The target is the ribosomal protein S18 acetylase RimI-like enzyme from Paenibacillus.

Target sequence: MRNGQDMQIEQIGDNELDSITELYNDVTRHMRKQGIDQWDQYYPTKPVFQNDLLNGHLYGIRKDWQWIGAVAVNEEQDTAFEGLPWQDPSGSWMVIHRLAVHPDYQGRGIGKKLLLFAEAEAVKKGYTSIRLDAYSANPSAVGMYEKAGYNRIGEVRYPFRKYPFHVYEKMISPELRPS

Starting minibinder sequence: SDDDEEDEEHYEKLADMVMKYMKEAGLPSVDKDELLKVLKKMHKRNPEQTPYLMAKELMDPKKRKKVLKEILDELSQ

In silico complex, binder last:
Amino acid sequence: MRNGQDMQIEQIGDNELDSITELYNDVTRHMRKQGIDQWDQYYPTKPVFQNDLLNGHLYGIRKDWQWIGAVAVNEEQDTAFEGLPWQDPSGSWMVIHRLAVHPDYQGRGIGKKLLLFAEAEAVKKGYTSIRLDAYSANPSAVGMYEKAGYNRIGEVRYPFRKYPFHVYEKMISPELRPS
Amino acid sequence: SDDDEEDEEHYEKLADMVMKYMKEAGLPSVDKDELLKVLKKMHKRNPEQTPYLMAKELMDPKKRKKVLKEILDELSQ
């Protein structure tokens, strides 16, 4: 049973705050060692994760009792997204946040698996589009989203990051959504 | 360390943002060194109120006035 359930994506329980914080801290440290200043000691932090957990928005993949990847999904968008030329400006959108893969497990398709899971959730729940941002100085993230068919809508700047974030949108076909 | 230098850089940029928006709002000018002390004190008192969060709220026109008022109240104490 355990081997058959390994690498499944599951909703993360609110009792997992410390363990999920450890995942994101490892990802942050790794990115910074590579000169990618997307995240730091001020974001993302425990209050952000606590909110994701309390609202049931955080999903993850576990191996050997350790979180090796996670993604948050909700309907929340940054104020900086307002006024961008969305193809779906008045629909119902799902927003993908803080998709991360543990450094020791990168390059194995786990990021793509998490993204496909989030997209399947958006289809099941009847959203009309998906929104996200990706740091322009993180080429792996940018490449993954563009290869997955996300369209670049614009860019935004967040505090203390040297480069802008690309803002992406992917339309969900009406044929795929429940009636 | 690199974290300490980046910490100081974040607070320096936040202070510059605060001073810019205070001027635009017609509020009194403030001493930057005193402002830096207040901003660090606010974060120590409330760990959720990071320089990142404060900067994001200053960039949001809907939240800016409240954040500036909070900082001014701290400066007057």

All structures and outcomes here are predictions, drawn from comparing computed complexes rather than from measurement.

## Round 1

Problem: Is predicted binding diminished by changing T to Y at binder position 50?

Solution: Yes, it is diminished, so the starting design remains the parent. The loop threonine rests against target Y42, whereas tyrosine only grazes it, and binder D7 also loses its packing there. The ring is probably too bulky for this spot.

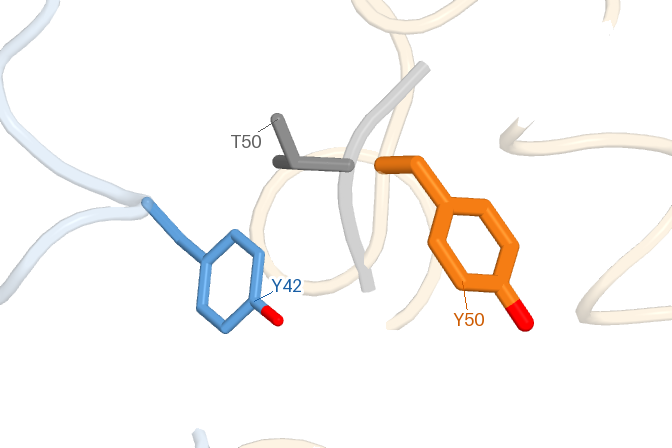
T to Y at position 50, with the old side chain gray, the new one orange and target Y42 blue. Each close-up shows one of several predicted models, with close polar atoms joined by dashes; the description keeps to bonds found in a majority of the models.

## Round 2

Problem: If you try E to A at binder position 48, what outcome do you anticipate?

Solution: A predicted improvement, and the mutation is kept. Both side chains lie against target P47 from a binder loop. A small nonpolar group may suit the proline ring better than a charged one.

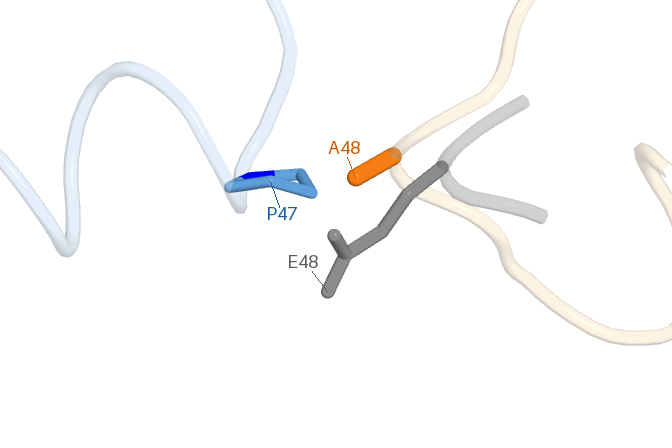
E to A at position 48, with target P47.

## Round 3

Problem: Would H to T at binder position 10 be preferred over the parent?

Solution: Yes, it is predicted to bind better and becomes the parent. This first-helix position still touches target Y42 and F160 but gives up a hydrogen bond to target D40, while binder P51 and Y52 lose contact with F160. These losses do not explain the gain, though threonine may simply fit the aromatic surface better.

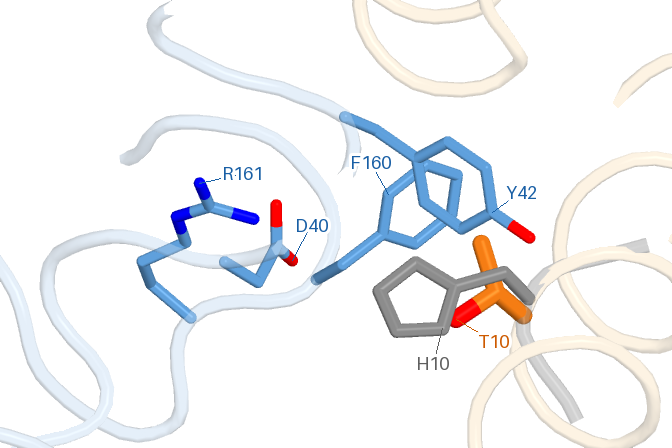
H to T at position 10, with target D40, Y42, F160 and R161.

## Round 4

Problem: Would you expect Y to F at position 52 to loosen the binder's hold?

Solution: No, the modelled hold is about the same, and the parent stays. In the third helix, either ring meets target Y42, Y43, P159 and R161, and phenylalanine adds Y158. Binder E6 and D7 trade interactions with target R32 and Q41 for new ones with Y42. The hydroxyl seems dispensable.

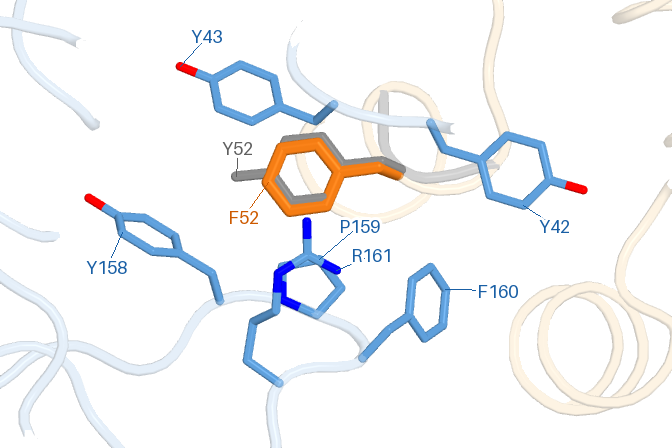
Y to F at position 52, with target Y42, Y43 and Y158 through R161.

## Round 5

Problem: Does Q to E at binder position 49 diminish predicted binding?

Solution: No, it is essentially unchanged, and the mutation is not kept. Neither loop residue makes lasting contact with the target, which may be why the added charge matters little.

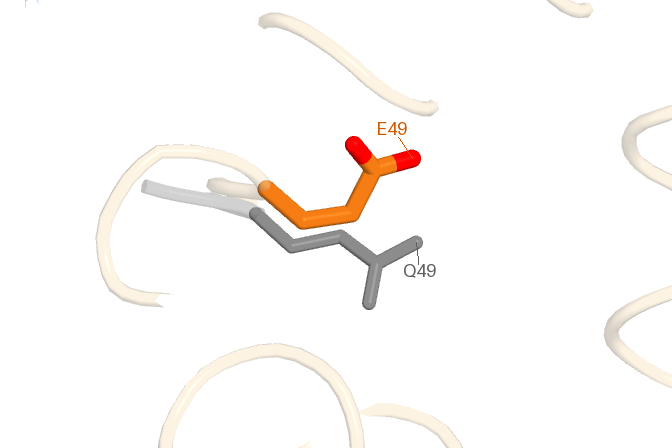
Q to E at position 49, with no target residue near enough to draw.

## Round 6

Problem: What do you anticipate from A to S at binder position 55?

Solution: A decline in predicted binding, so alanine stays. Both residues sit in the third helix against target P159 and F160. Serine probably pays a price for bringing a hydroxyl onto this nonpolar patch without gaining a hydrogen bond to the target.

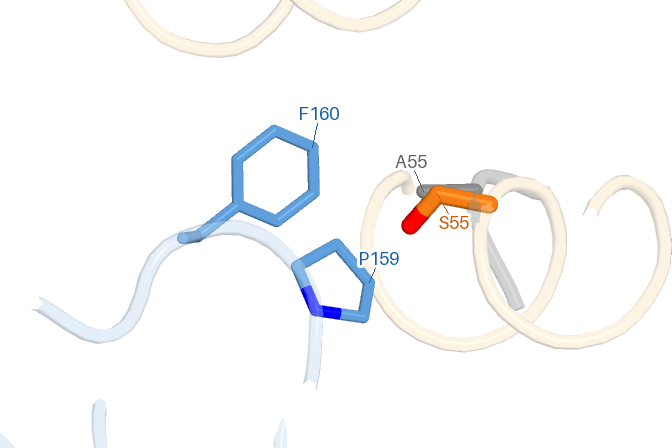
A to S at position 55, with target P159 and F160.

## Round 7

Problem: Would T to A at binder position 10 engage the target better than the parent?

Solution: No, the parent is predicted to bind far better and is retained. Threonine spans target Y42 and F160, while alanine reaches only Y42. The side chain apparently needs enough size to bridge the rings.

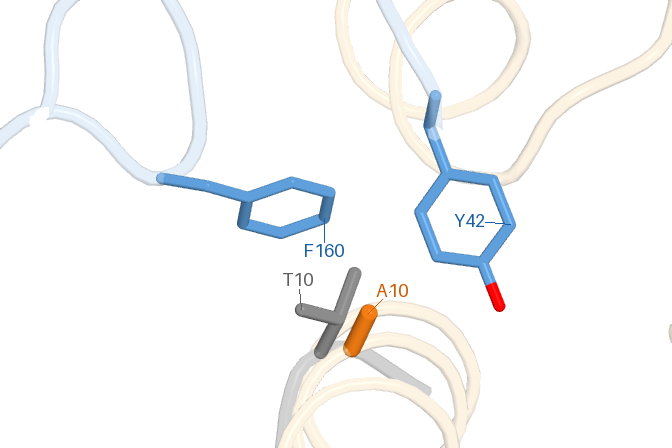
T to A at position 10, with target Y42 and F160.

## Round 8

Problem: Does D to S at position 3 loosen the binder's hold?

Solution: No, the computed hold is essentially unchanged, and the parent stands. Either loop residue merely brushes target Q41, so there seems little to gain or lose.

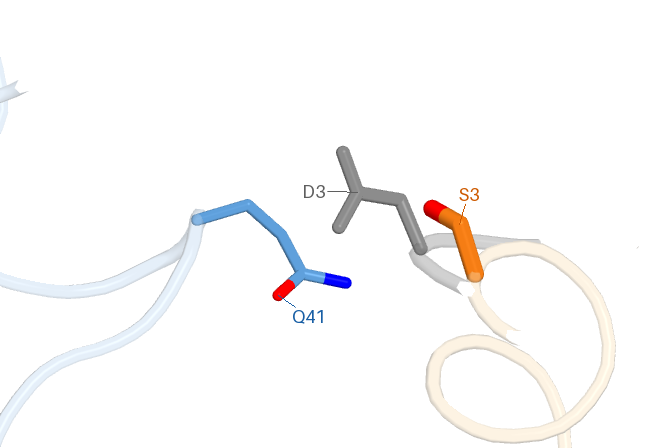
D to S at position 3, with target Q41.

## Round 9

Problem: Is predicted binding diminished with Y to N at binder position 52?

Solution: Yes, greatly, and the mutation is dropped. Asparagine hydrogen-bonds to target D40 and touches Y42 and F160, but abandons Y43, P159 and R161. Binder T50 also loses its hydrogen bond to the target Y42 backbone. A small polar group apparently cannot replace the ring's broad packing.

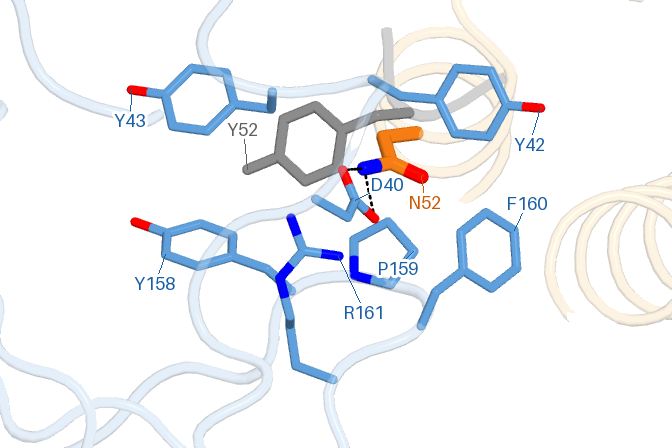
Y to N at position 52, with target D40, Y42, Y43 and Y158 through R161.

## Round 10

Problem: If you try M to I at binder position 17, what happens to binding?

Solution: Essentially no change is predicted, and methionine stays. It has no consistent target contact from the first helix, and isoleucine only skims target F160, probably too lightly to matter.

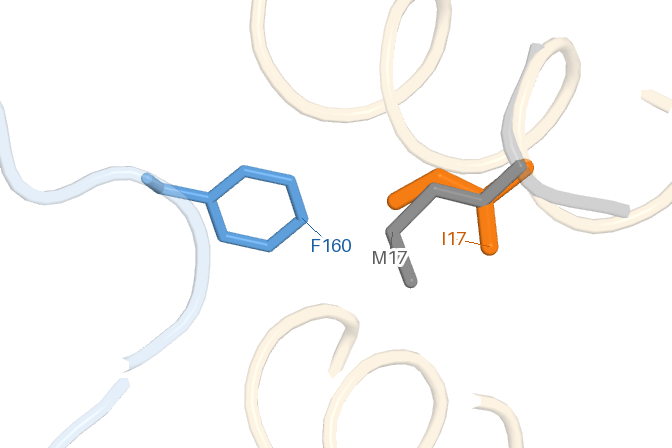
M to I at position 17, with target F160.

## Round 11

Problem: Would a binder with H to K at position 43, Y to F at position 52 and L to M at position 53 be preferred over the parent?

Solution: Yes, it is predicted to bind better, and all three mutations carry forward. Binder K43, in the second helix, lies against target Y42 as histidine does. In the third helix, F52 adds target Y158, and M53 reaches target Y43 where leucine has no stable contact.

Binder E6 and D7 shift their interactions toward target Y42, as in round 4. Since F52 alone is neutral there, the gain probably involves K43, M53 or the combination, but no single mutation can take the credit.

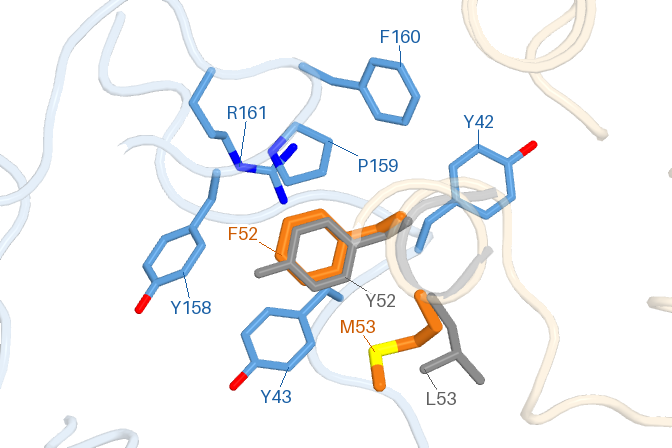
Y to F at position 52 and L to M at position 53, with target Y42, Y43 and Y158 through R161.

## Round 12

Problem: Would you expect M to L at position 17, K to F at position 43 and F to E at position 52 to loosen the binder's hold?

Solution: Yes, the predicted hold loosens sharply, and the parent stays. The variant cannot be placed reliably on the target, so its contacts are unknown. Replacing the binder's F52 ring with a charge is a plausible cause, given round 9, but the other mutations may contribute.

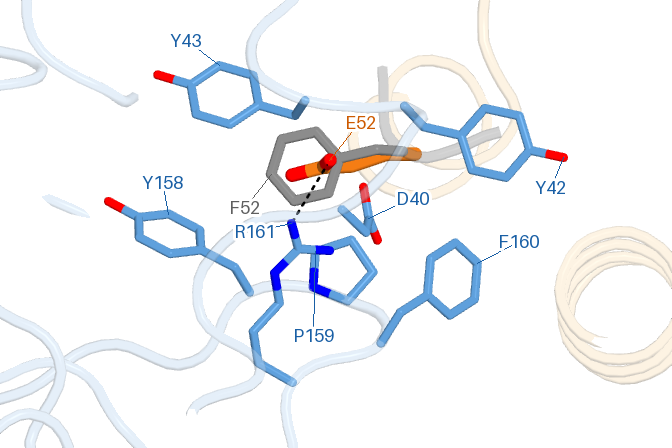
F to E at position 52, with target D40, Y42, Y43 and Y158 through R161.

## Round 13

Problem: Is predicted binding diminished in a binder with D to E at position 7, Y to I at position 11 and K to R at position 43?

Solution: Yes, greatly, and none is kept. Binder E7 and R43 still touch target Y42, but I11, in the first helix, loses the tyrosine's contact with it. Binder M53 and K56 also part from target Y43 and Y158, respectively. New polar links to target R32 and Q41 apparently cannot offset the lost packing, though the mutations' effects cannot be separated.

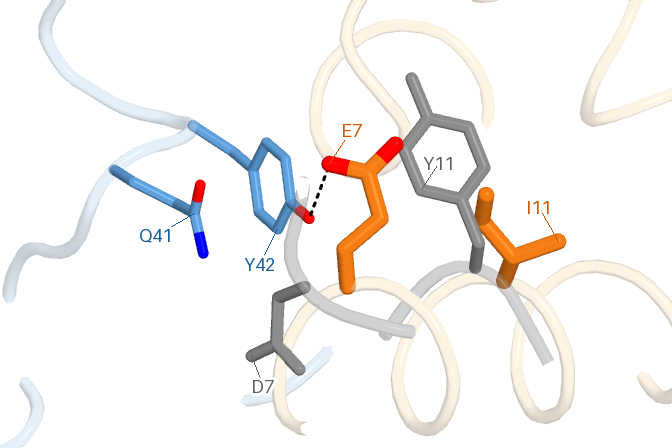
D to E at position 7 and Y to I at position 11, with target Q41 and Y42.

## Round 14

Problem: What do you anticipate for a binder with E to D at position 5, T to F at position 10 and T to S at position 50?

Solution: A large predicted decline, so the parent stands. Binder D5 loses a faint loop contact with target Q41 and Y42, while S50 preserves threonine's interactions. Binder F10 keeps target Y42 and F160 and adds D40 and Q41, yet its neighbour Y11 loses Y42. The larger ring may crowd the site, although it is not tested alone.

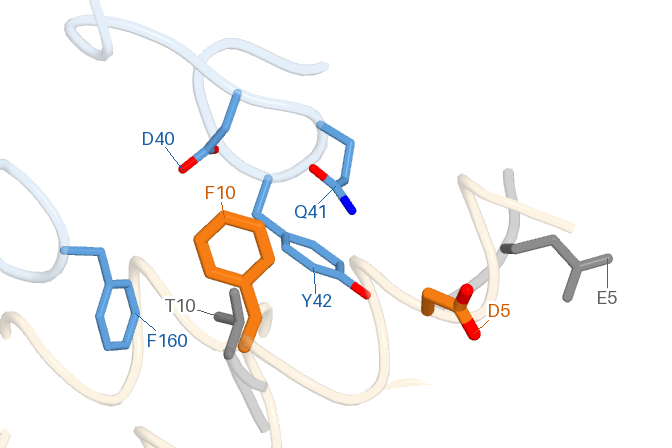
T to F at position 10 and E to D at position 5, with target D40, Q41, Y42 and F160.

## Round 15

Problem: Would a binder with E to R at position 5, Y to R at position 11 and F to P at position 52 be preferred over the parent?

Solution: No, the parent is predicted to bind far better and is retained. No dependable bound arrangement emerges, so contacts cannot explain the result. The variant removes aromatic rings that meet target Y42 in the parent, and proline may also distort the third helix.

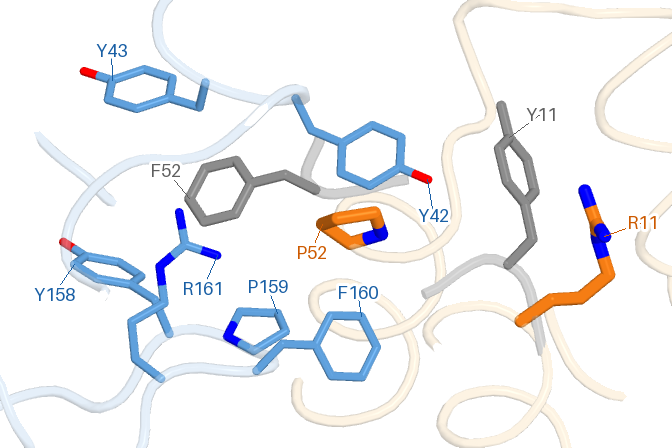
F to P at position 52 and Y to R at position 11, with target Y42, Y43 and Y158 through R161.

## The resulting design

The best design comes from round 11 and is predicted to bind far better than the start. It carries H to T at position 10, H to K at position 43, E to A at position 48, Y to F at position 52 and L to M at position 53.

Final sequence: SDDDEEDEETYEKLADMVMKYMKEAGLPSVDKDELLKVLKKMKKRNPAQTPFMMAKELMDPKKRKKVLKEILDELSQ

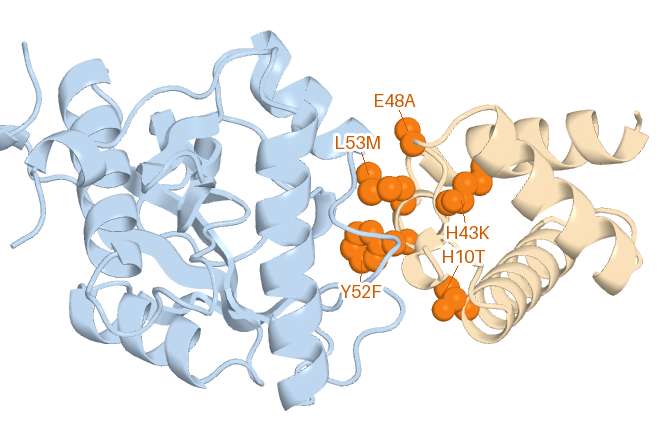
The final complex, with the target pale blue, the binder pale orange and side chains that differ from the start as orange spheres.

The predictions favor a binder that closely covers target Y42, Y43 and Y158 through R161. That means an aromatic ring at binder position 52, a compact threonine at 10 spanning target Y42 and F160, and alanines at 48 and 55 against the target's prolines. In the best model, binder Y11, K43 and T50 surround target Y42, with hydrogen bonds to it from E6, D7 and T50, while M53 meets target Y43. Binder K56 and K62 form salt bridges with target D78 and E82, though no round tests them.

The predictions disfavor losing the ring at binder position 52, shrinking 10 to alanine, adding bulk at 50 and placing a hydroxyl at 55. Less certainly, since the evidence comes from combined mutations, they also argue against replacing Y11 or putting a large ring at position 10.